# An antibody Fv against a bacterial DUF2493 domain

This site poses a problem of mixed chemistry. Three consecutive arginines lie among leucines, tyrosines and acidic residues, so a binder must accommodate both signs of charge while covering nonpolar surface. The target is a bacterial DUF2493 domain-containing protein.

Target sequence: MRVAIVGSRDRKDREAVAAAVRALPSGTVVVSGGCDGPDIWAAETARECGLEVVEHLPDLTGCRRRHEYTEAYYARNRVVAADCDQMIAFVNQARKGGTEYTIKQALKAGKPVQIM

Starting Fv: VH: DVQLQESGPSLVKPSQTLSLTCSVTGDSVDEDYWSWIRKFPGNRLEYMGYVHYDGNTKYNPSLKSRISITRDTSKNQYYLDLNSVTTEDTATYYCANNNFEYWGQGTLVTVSA VL: DIVLTQSPATLSVTPGNSVSLSCRASQSVGNNLHWYQQKSHESPRLLIKAASERASGIPSRFSGSGSGTDFTLSINSVETEDFGMYFCQQSYRQPITFGGGTKLEIK

Backbone model:
């Protein structure tokens, strides 16, 4: 089973992310977007637990304009949402930013999302 | 046509702050990531960090709290401040955009008493 | 930090012959590996992006290959203007890092 762990870089609660990862069944593949905050904390904890980690980083090659960067980040987020069976999302209080886009993509694909 | 040009002092004394300016023409500092890179004697290249089009920065941890990269969108310039320099900071300093397609010509900065 | 190891450190070649330059990463970088040329008194010039894609204006005698940890820059029929330093650079993880370089010189 493939579980995406995503979240806002505004989050400070590394231990909540680590606890969520430690609760995953053995053999779970953790899917991460590689962003600062929950994405990286989840990947680090998953490796410590002996879980496989798959990271999807944005392809910024050739980007020169703000809108090209924005699309590259969104494209990465779509890959994360597509590559998982379910998602755990660590949101900010404002419910804004790239994490919200990723949640929407997973929900559109009929995948369960646990909001933290 | 994008052009970058470094400017600043060529000689800095140890313990002082090295301050450089990159002037950008043909593109906007608001649209890209803008980086500083240096080449030491002996041809070793070191990536120093960037300033993002929203003003966010990321720095090479090897430089820790010594480095600051800032920008002025009204002048279409971005800047490097490297404080507490030593002779080991003697290098040619380059500015470049994120994909490193455009580079300045480089400016040699010597740190010497 | 991801260490990029370039070999050989120096390559001596007669113009007209072909060469290959190696770059090995300490961990996988996928295709996020780029190649630059730097001639004396010039700034680095992007040659190959994303392991194999020639940058705008780069002659077809330059080509890149590899993925993951092992990458090669090939120059078919070296010309006299090709002599200088060649660097690889990874963009997979911060901090961005460069290889130590290969000097291409006339034999």

Every structure here is computed, and the effect of each replacement is inferred from those models rather than measured. Numbering is sequential along each chain. Binder residues carry a VH or VL label, and unlabelled residues belong to the target. Each round is compared with the incumbent, the best design up to that point.

## The VL loops near Glu55 and Leu57

Round 1 makes VL Y92S in CDR-L3, a predicted loss. The tyrosine rests against Leu57, whereas the serine variant cannot be placed reliably on the target. A small polar group is probably a poor substitute for a ring covering a leucine.

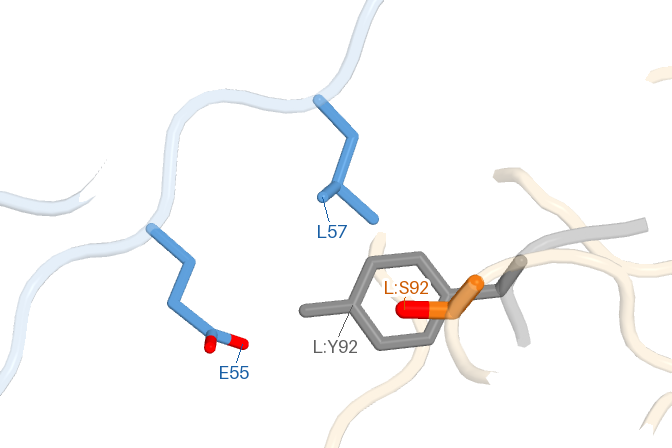
VL Y92S beside Glu55 and Leu57, with the old side chain gray, the new one orange and target residues blue. In every panel, a dashed line is a polar contact in that particular model; only those that persist from model to model count as bonds in the text.

Round 2 introduces VL G30K in CDR-L1, and the predicted effect is positive. The glycine has no consistent contact, while the lysine just reaches Glu55 and His56. Attraction to the glutamate may help, though no salt bridge appears. VL Lys30 is carried forward.

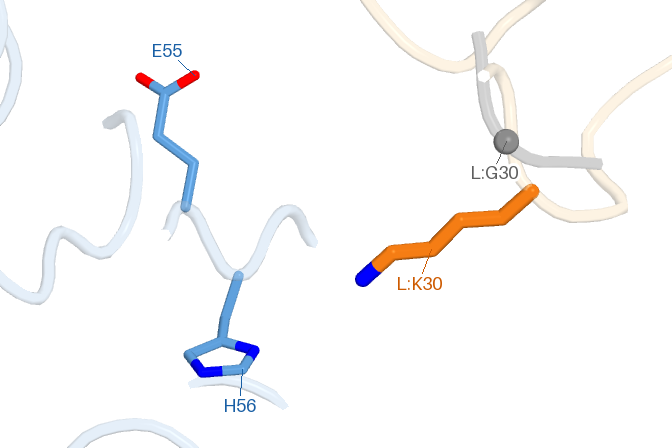
VL G30K with target Glu55 and His56.

In round 3, VL I96Y in CDR-L3 gives a predicted gain and is kept. The tyrosine grazes Leu60, where the isoleucine had no stable contact, and VH Asn98 loses its hydrogen bond to Tyr69. The ring may help cover the leucine, but so light a contact explains little.

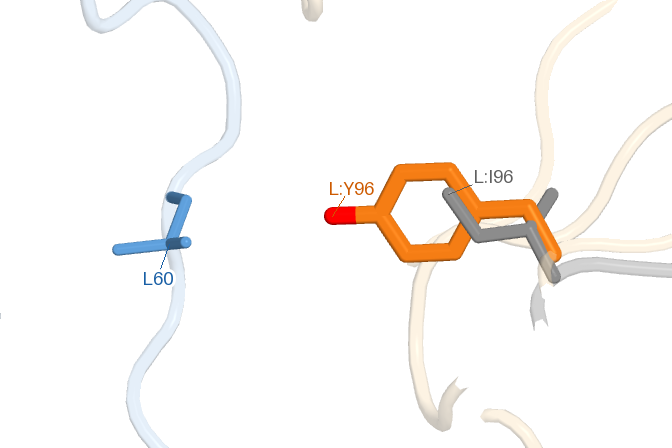
VL I96Y with target Leu60.

## The arginine-rich face and the Glu55 strand

Round 4 pairs VH D30S in CDR-H1 with VH Y53F in CDR-H2, leaving the prediction essentially unchanged. Both positions lose backbone hydrogen bonds to Arg66, the aspartate's salt bridge goes, and VH Glu31 loosens its hold on that arginine. The phenylalanine still lies against Arg66 and Tyr69, suggesting that the ring matters more than these polar contacts. The incumbent stays.

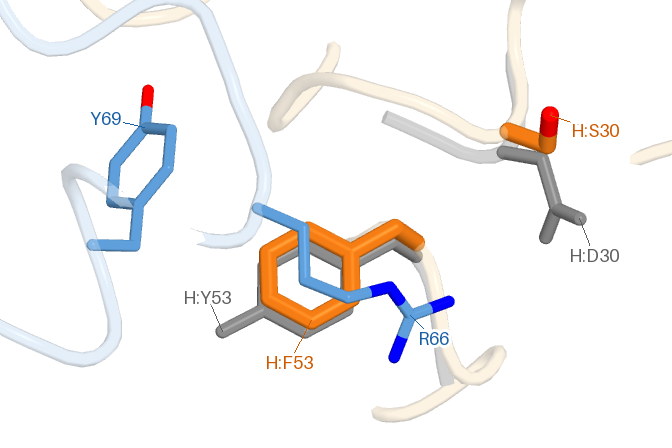
VH Y53F and VH D30S with target Arg66 and Tyr69.

Round 5 combines VH N56W in CDR-H2 with VL R93K in CDR-L3; the predicted effect is neutral, and neither is kept. Tryptophan presses against Arg9, which the asparagine only brushed. Lysine preserves the arginine's salt bridge to Glu55 and its contact with Leu57, but sits near the like charge of Arg47. Either cation seems workable, although the two replacements could offset each other.

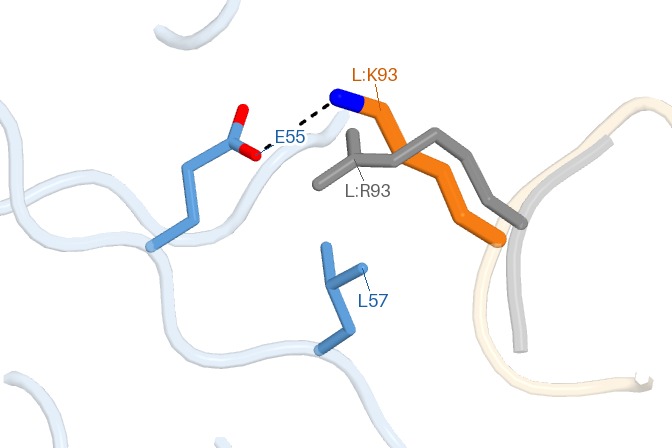
VL R93K with target Glu55 and Leu57.

Round 6 tries VL R93D alone and brings a large predicted loss. Contact with Leu57 survives, but the Glu55 salt bridge disappears, and a new hydrogen bond from VL Asn32 to Thr61 does not compensate. Putting an acid near a glutamate probably turns attraction into repulsion.

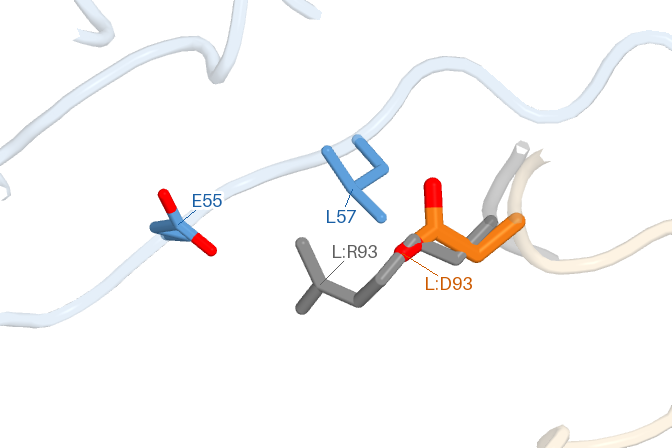
VL R93D with target Glu55 and Leu57.

For VH D32M in CDR-H1, round 7, the predicted effect is strongly negative. The aspartate lies against Arg64 and Tyr69, forming a salt bridge with the first and a hydrogen bond with the second. Methionine retains only the packing against Arg64. VH Asp30 and VH Glu31 also lose contacts with Arg65 and Arg66, although VH Glu101 gains a salt bridge to Arg64. The short carboxylate appears to position the surrounding loop.

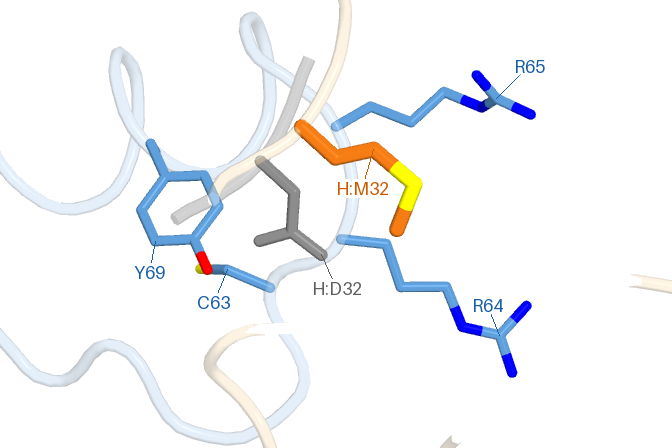
VH D32M with target Cys63, Arg64, Arg65 and Tyr69.

Round 8 changes CDR-L3 twice, with VL S91T and VL R93H, for a large predicted loss. Threonine skims Thr61 as serine did. Histidine, shorter than arginine and mostly uncharged, forms no salt bridge and hardly reaches Glu55 or Leu57. New contacts from VH Asn98 and VH Asn99 do not make up the difference. The missing charge is the likelier cause, but it is not isolated here.

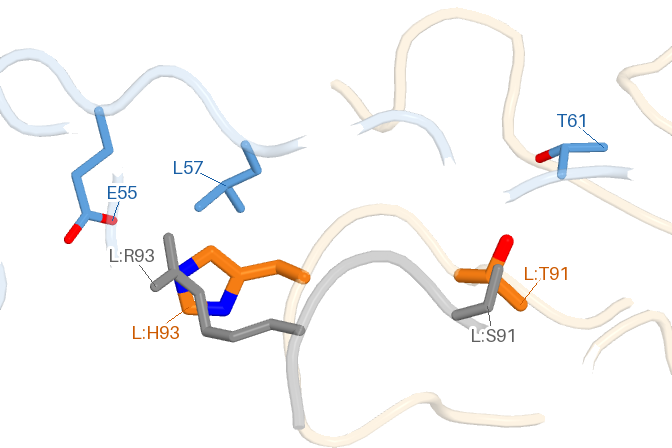
VL R93H and VL S91T with target Glu55, Leu57 and Thr61.

## The Asp59–Arg64 loop and its surroundings

Round 9 joins VH N99G in CDR-H3 to VL Y92S, and the predicted loss is large. Glycine gives up the asparagine's hydrogen bond to the Cys63 backbone, serine keeps only a marginal contact with Leu57, and VL Arg93 ends up near Arg47. The serine was already unfavorable in round 1, so the glycine's share is uncertain.

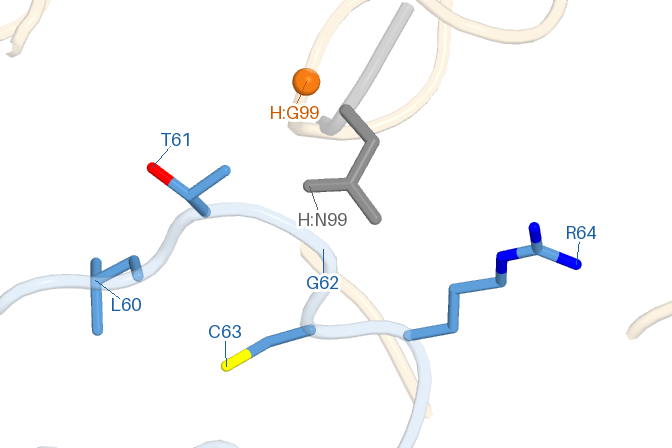
VH N99G with the target loop from Leu60 to Arg64.

Round 10 makes VH N98L and VH E101D in CDR-H3, a predicted gain, and both enter the incumbent. Leucine settles against Leu60 and Tyr69, where asparagine only brushed the tyrosine, and aspartate sits more closely against Arg64 than glutamate did. VH Asn99 adds a hydrogen bond to the Leu60 backbone and contact with Thr61, while VH Asp27 loses its salt bridge to Arg65. Better nonpolar burial is a plausible reason, but the credit belongs to the pair.

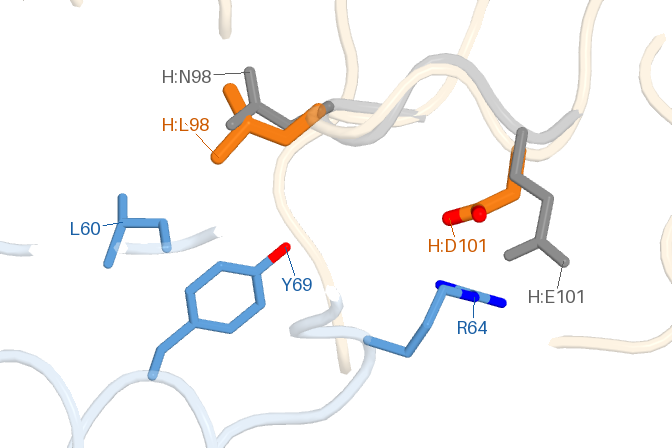
VH N98L and VH E101D with target Leu60, Arg64 and Tyr69.

VL N31Y in CDR-L1, round 11, has no clear predicted effect and is dropped. The asparagine's faint contact with Asp59 vanishes and the tyrosine finds no partner, though VH Asp27 regains Arg65. This position looks peripheral.

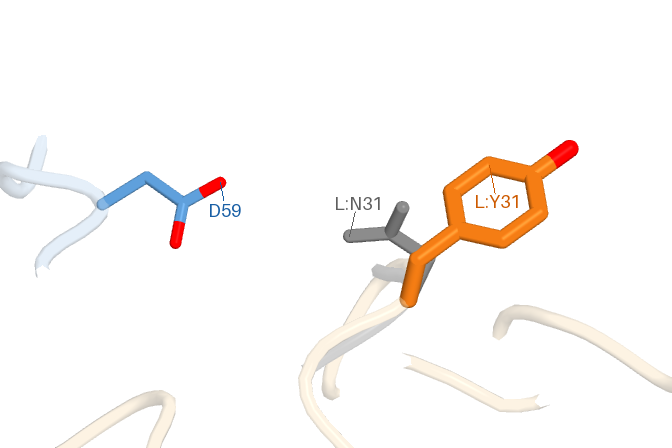
VL N31Y with target Asp59.

Round 12 tests VH D27N in CDR-H1, and the prediction stays level, so the aspartate remains. The neutral amide loses the salt bridge to Arg64, but VH Asp101 forms one instead. Nearby acids seem able to cover for one another.

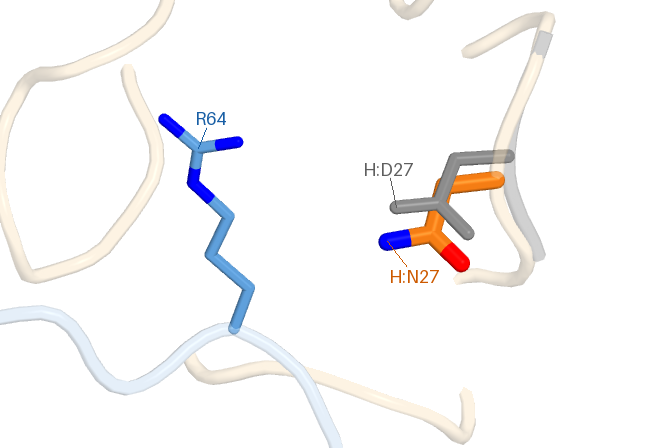
VH D27N with target Arg64.

In round 13, VH N99G with VL N32K in CDR-L1 produces a large predicted loss. In the incumbent, VH Asn99 hydrogen-bonds to the backbones of Leu60 and Cys63 and lies against Thr61, while VL Asn32 lightly meets Asp59 and Thr61. The variant has no dependable modelled pose. Both rounds containing this glycine fare badly, which suggests that the amide secures the target loop, although it is never removed alone.

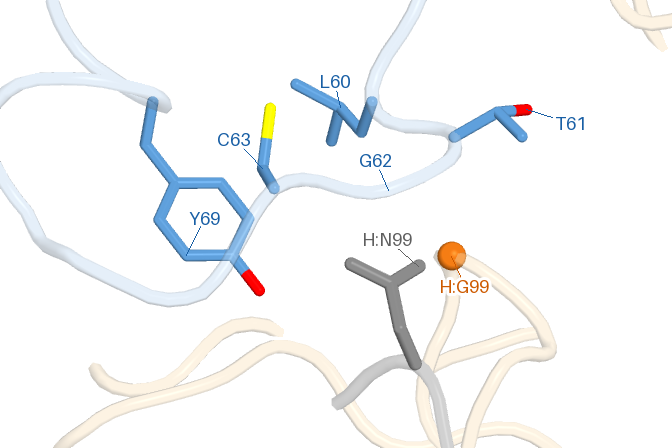
VH N99G with target Leu60, Thr61, Gly62, Cys63 and Tyr69.

Round 14 brings VH D27G and VL N31K, with a neutral predicted effect, and neither is retained. Their respective contacts with Arg64 and Asp59 disappear, and VH Asp101 again takes up the Arg64 salt bridge. As in rounds 11 and 12, both positions appear tolerant.

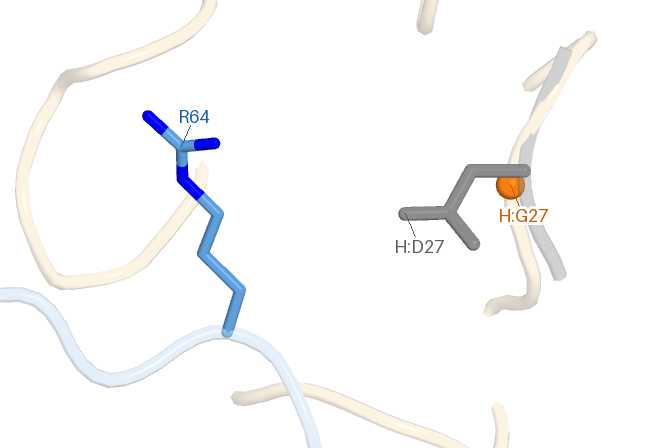
VH D27G with target Arg64.

With VL R93Q in round 15, the predicted effect is negative. Glutamine loses the Glu55 salt bridge and only grazes Leu57. The series now suggests that charge matters at this position: lysine is tolerated, a neutral amide costs something, and an acid costs much more.

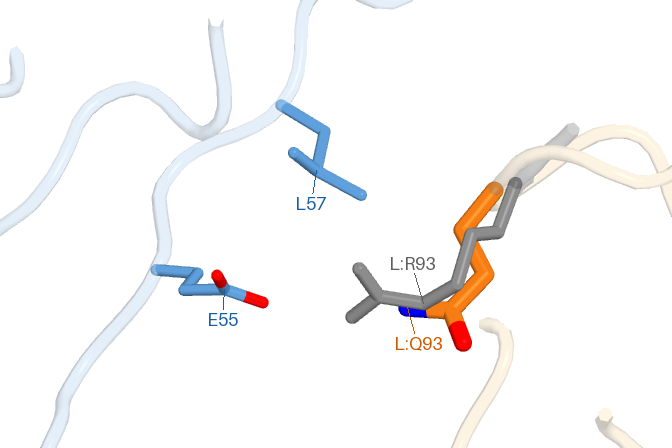
VL R93Q with target Glu55 and Leu57.

## Around Tyr69 and Arg64

Round 16 combines VH Y33I in CDR-H1 with VH D54F in CDR-H2 for a predicted gain, and both are carried forward. Isoleucine maintains the tyrosine's packing against Tyr69. Phenylalanine trades a salt bridge to Arg66 for a glancing contact, and VH His52 gains a hydrogen bond to Tyr73. The smaller residue at VH position 33 may make room for that bond, but the contacts do not settle which replacement helps.

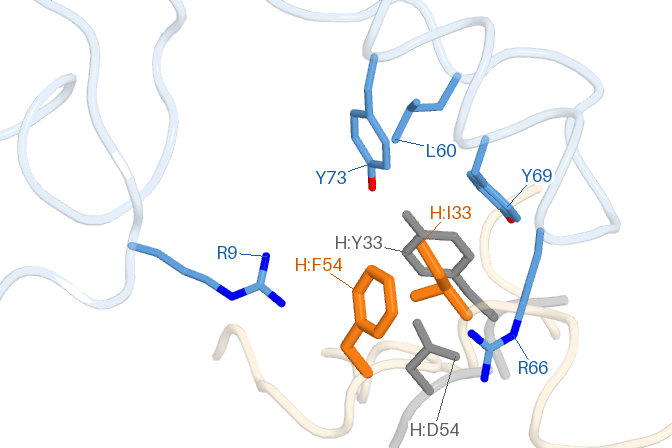
VH Y33I and VH D54F with target Arg9, Leu60, Arg66, Tyr69 and Tyr73.

Round 17, VH D32G with VH I33L, is a predicted loss. Leucine still lies against Tyr69, but glycine loses the hydrogen bond to it and most contact with both Tyr69 and Arg64. VH Asp30 also releases Arg66, while VH Tyr53 gains a hydrogen bond to Thr70 and VH Phe54 closes on Arg66. Given round 7, the missing aspartate is the probable cause, though leucine may contribute.

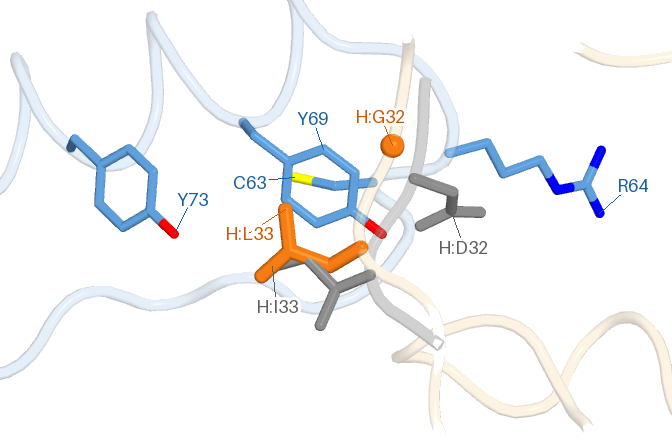
VH D32G and VH I33L with target Cys63, Arg64, Tyr69 and Tyr73.

Round 18 makes VH Y102N in CDR-H3; the predicted effect is negligible, and the incumbent stands. The tyrosine's packing and hydrogen bond with Arg64 dwindle to a faint contact. VH Asp101 packs less closely, but both it and VH Asp32 form salt bridges to that arginine, which may compensate.

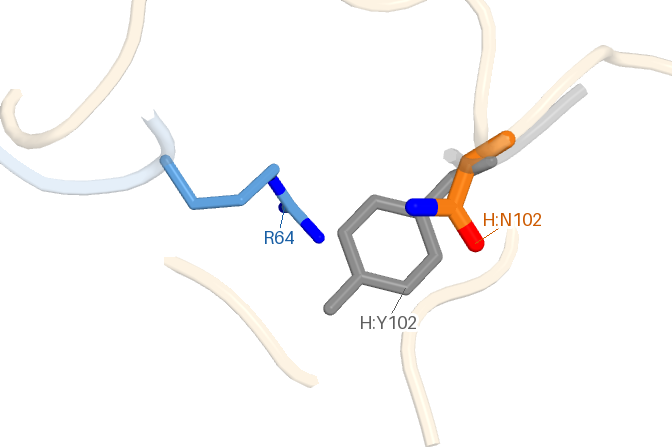
VH Y102N with target Arg64.

## What the target asks of a binder

The best design is the incumbent from round 16, carrying VL G30K and I96Y with VH Y33I, D54F, N98L and E101D. It shows a large predicted gain over the start, and its interface is modelled with confidence.

Final Fv: VH: DVQLQESGPSLVKPSQTLSLTCSVTGDSVDEDIWSWIRKFPGNRLEYMGYVHYFGNTKYNPSLKSRISITRDTSKNQYYLDLNSVTTEDTATYYCANLNFDYWGQGTLVTVSA VL: DIVLTQSPATLSVTPGNSVSLSCRASQSVKNNLHWYQQKSHESPRLLIKAASERASGIPSRFSGSGSGTDFTLSINSVETEDFGMYFCQQSYRQPYTFGGGTKLEIK

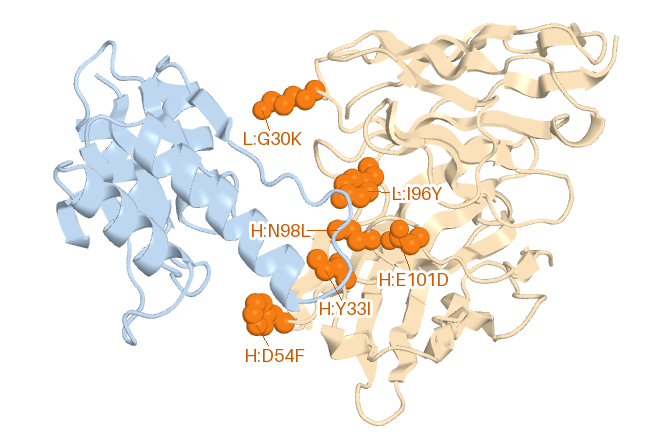
The final complex, with the target pale blue, the binder pale orange and side chains that differ from the start as orange spheres.

The predictions favor a long cation at VL position 93 to pair with Glu55, beside an aromatic ring at VL position 92 to cover Leu57. In VH, they favor aspartate at position 32, between Arg64 and Tyr69, and probably asparagine at position 99 to bind the target loop's backbone. Nonpolar side chains at VH positions 33 and 98 suit the Leu60 and Tyr69 surface, although each arrived with a second replacement. VL Lys30 and VL Tyr96 each bring a predicted gain despite light contacts.

Individual polar contacts around the arginines appear more negotiable: VH positions 27, 30, 54 and 102 all tolerate change, as does VL position 31. The models argue against an acidic or neutral residue opposite Glu55, against serine over Leu57, and against removing the side-chain polar groups of VH Asp32 or, less certainly, VH Asn99.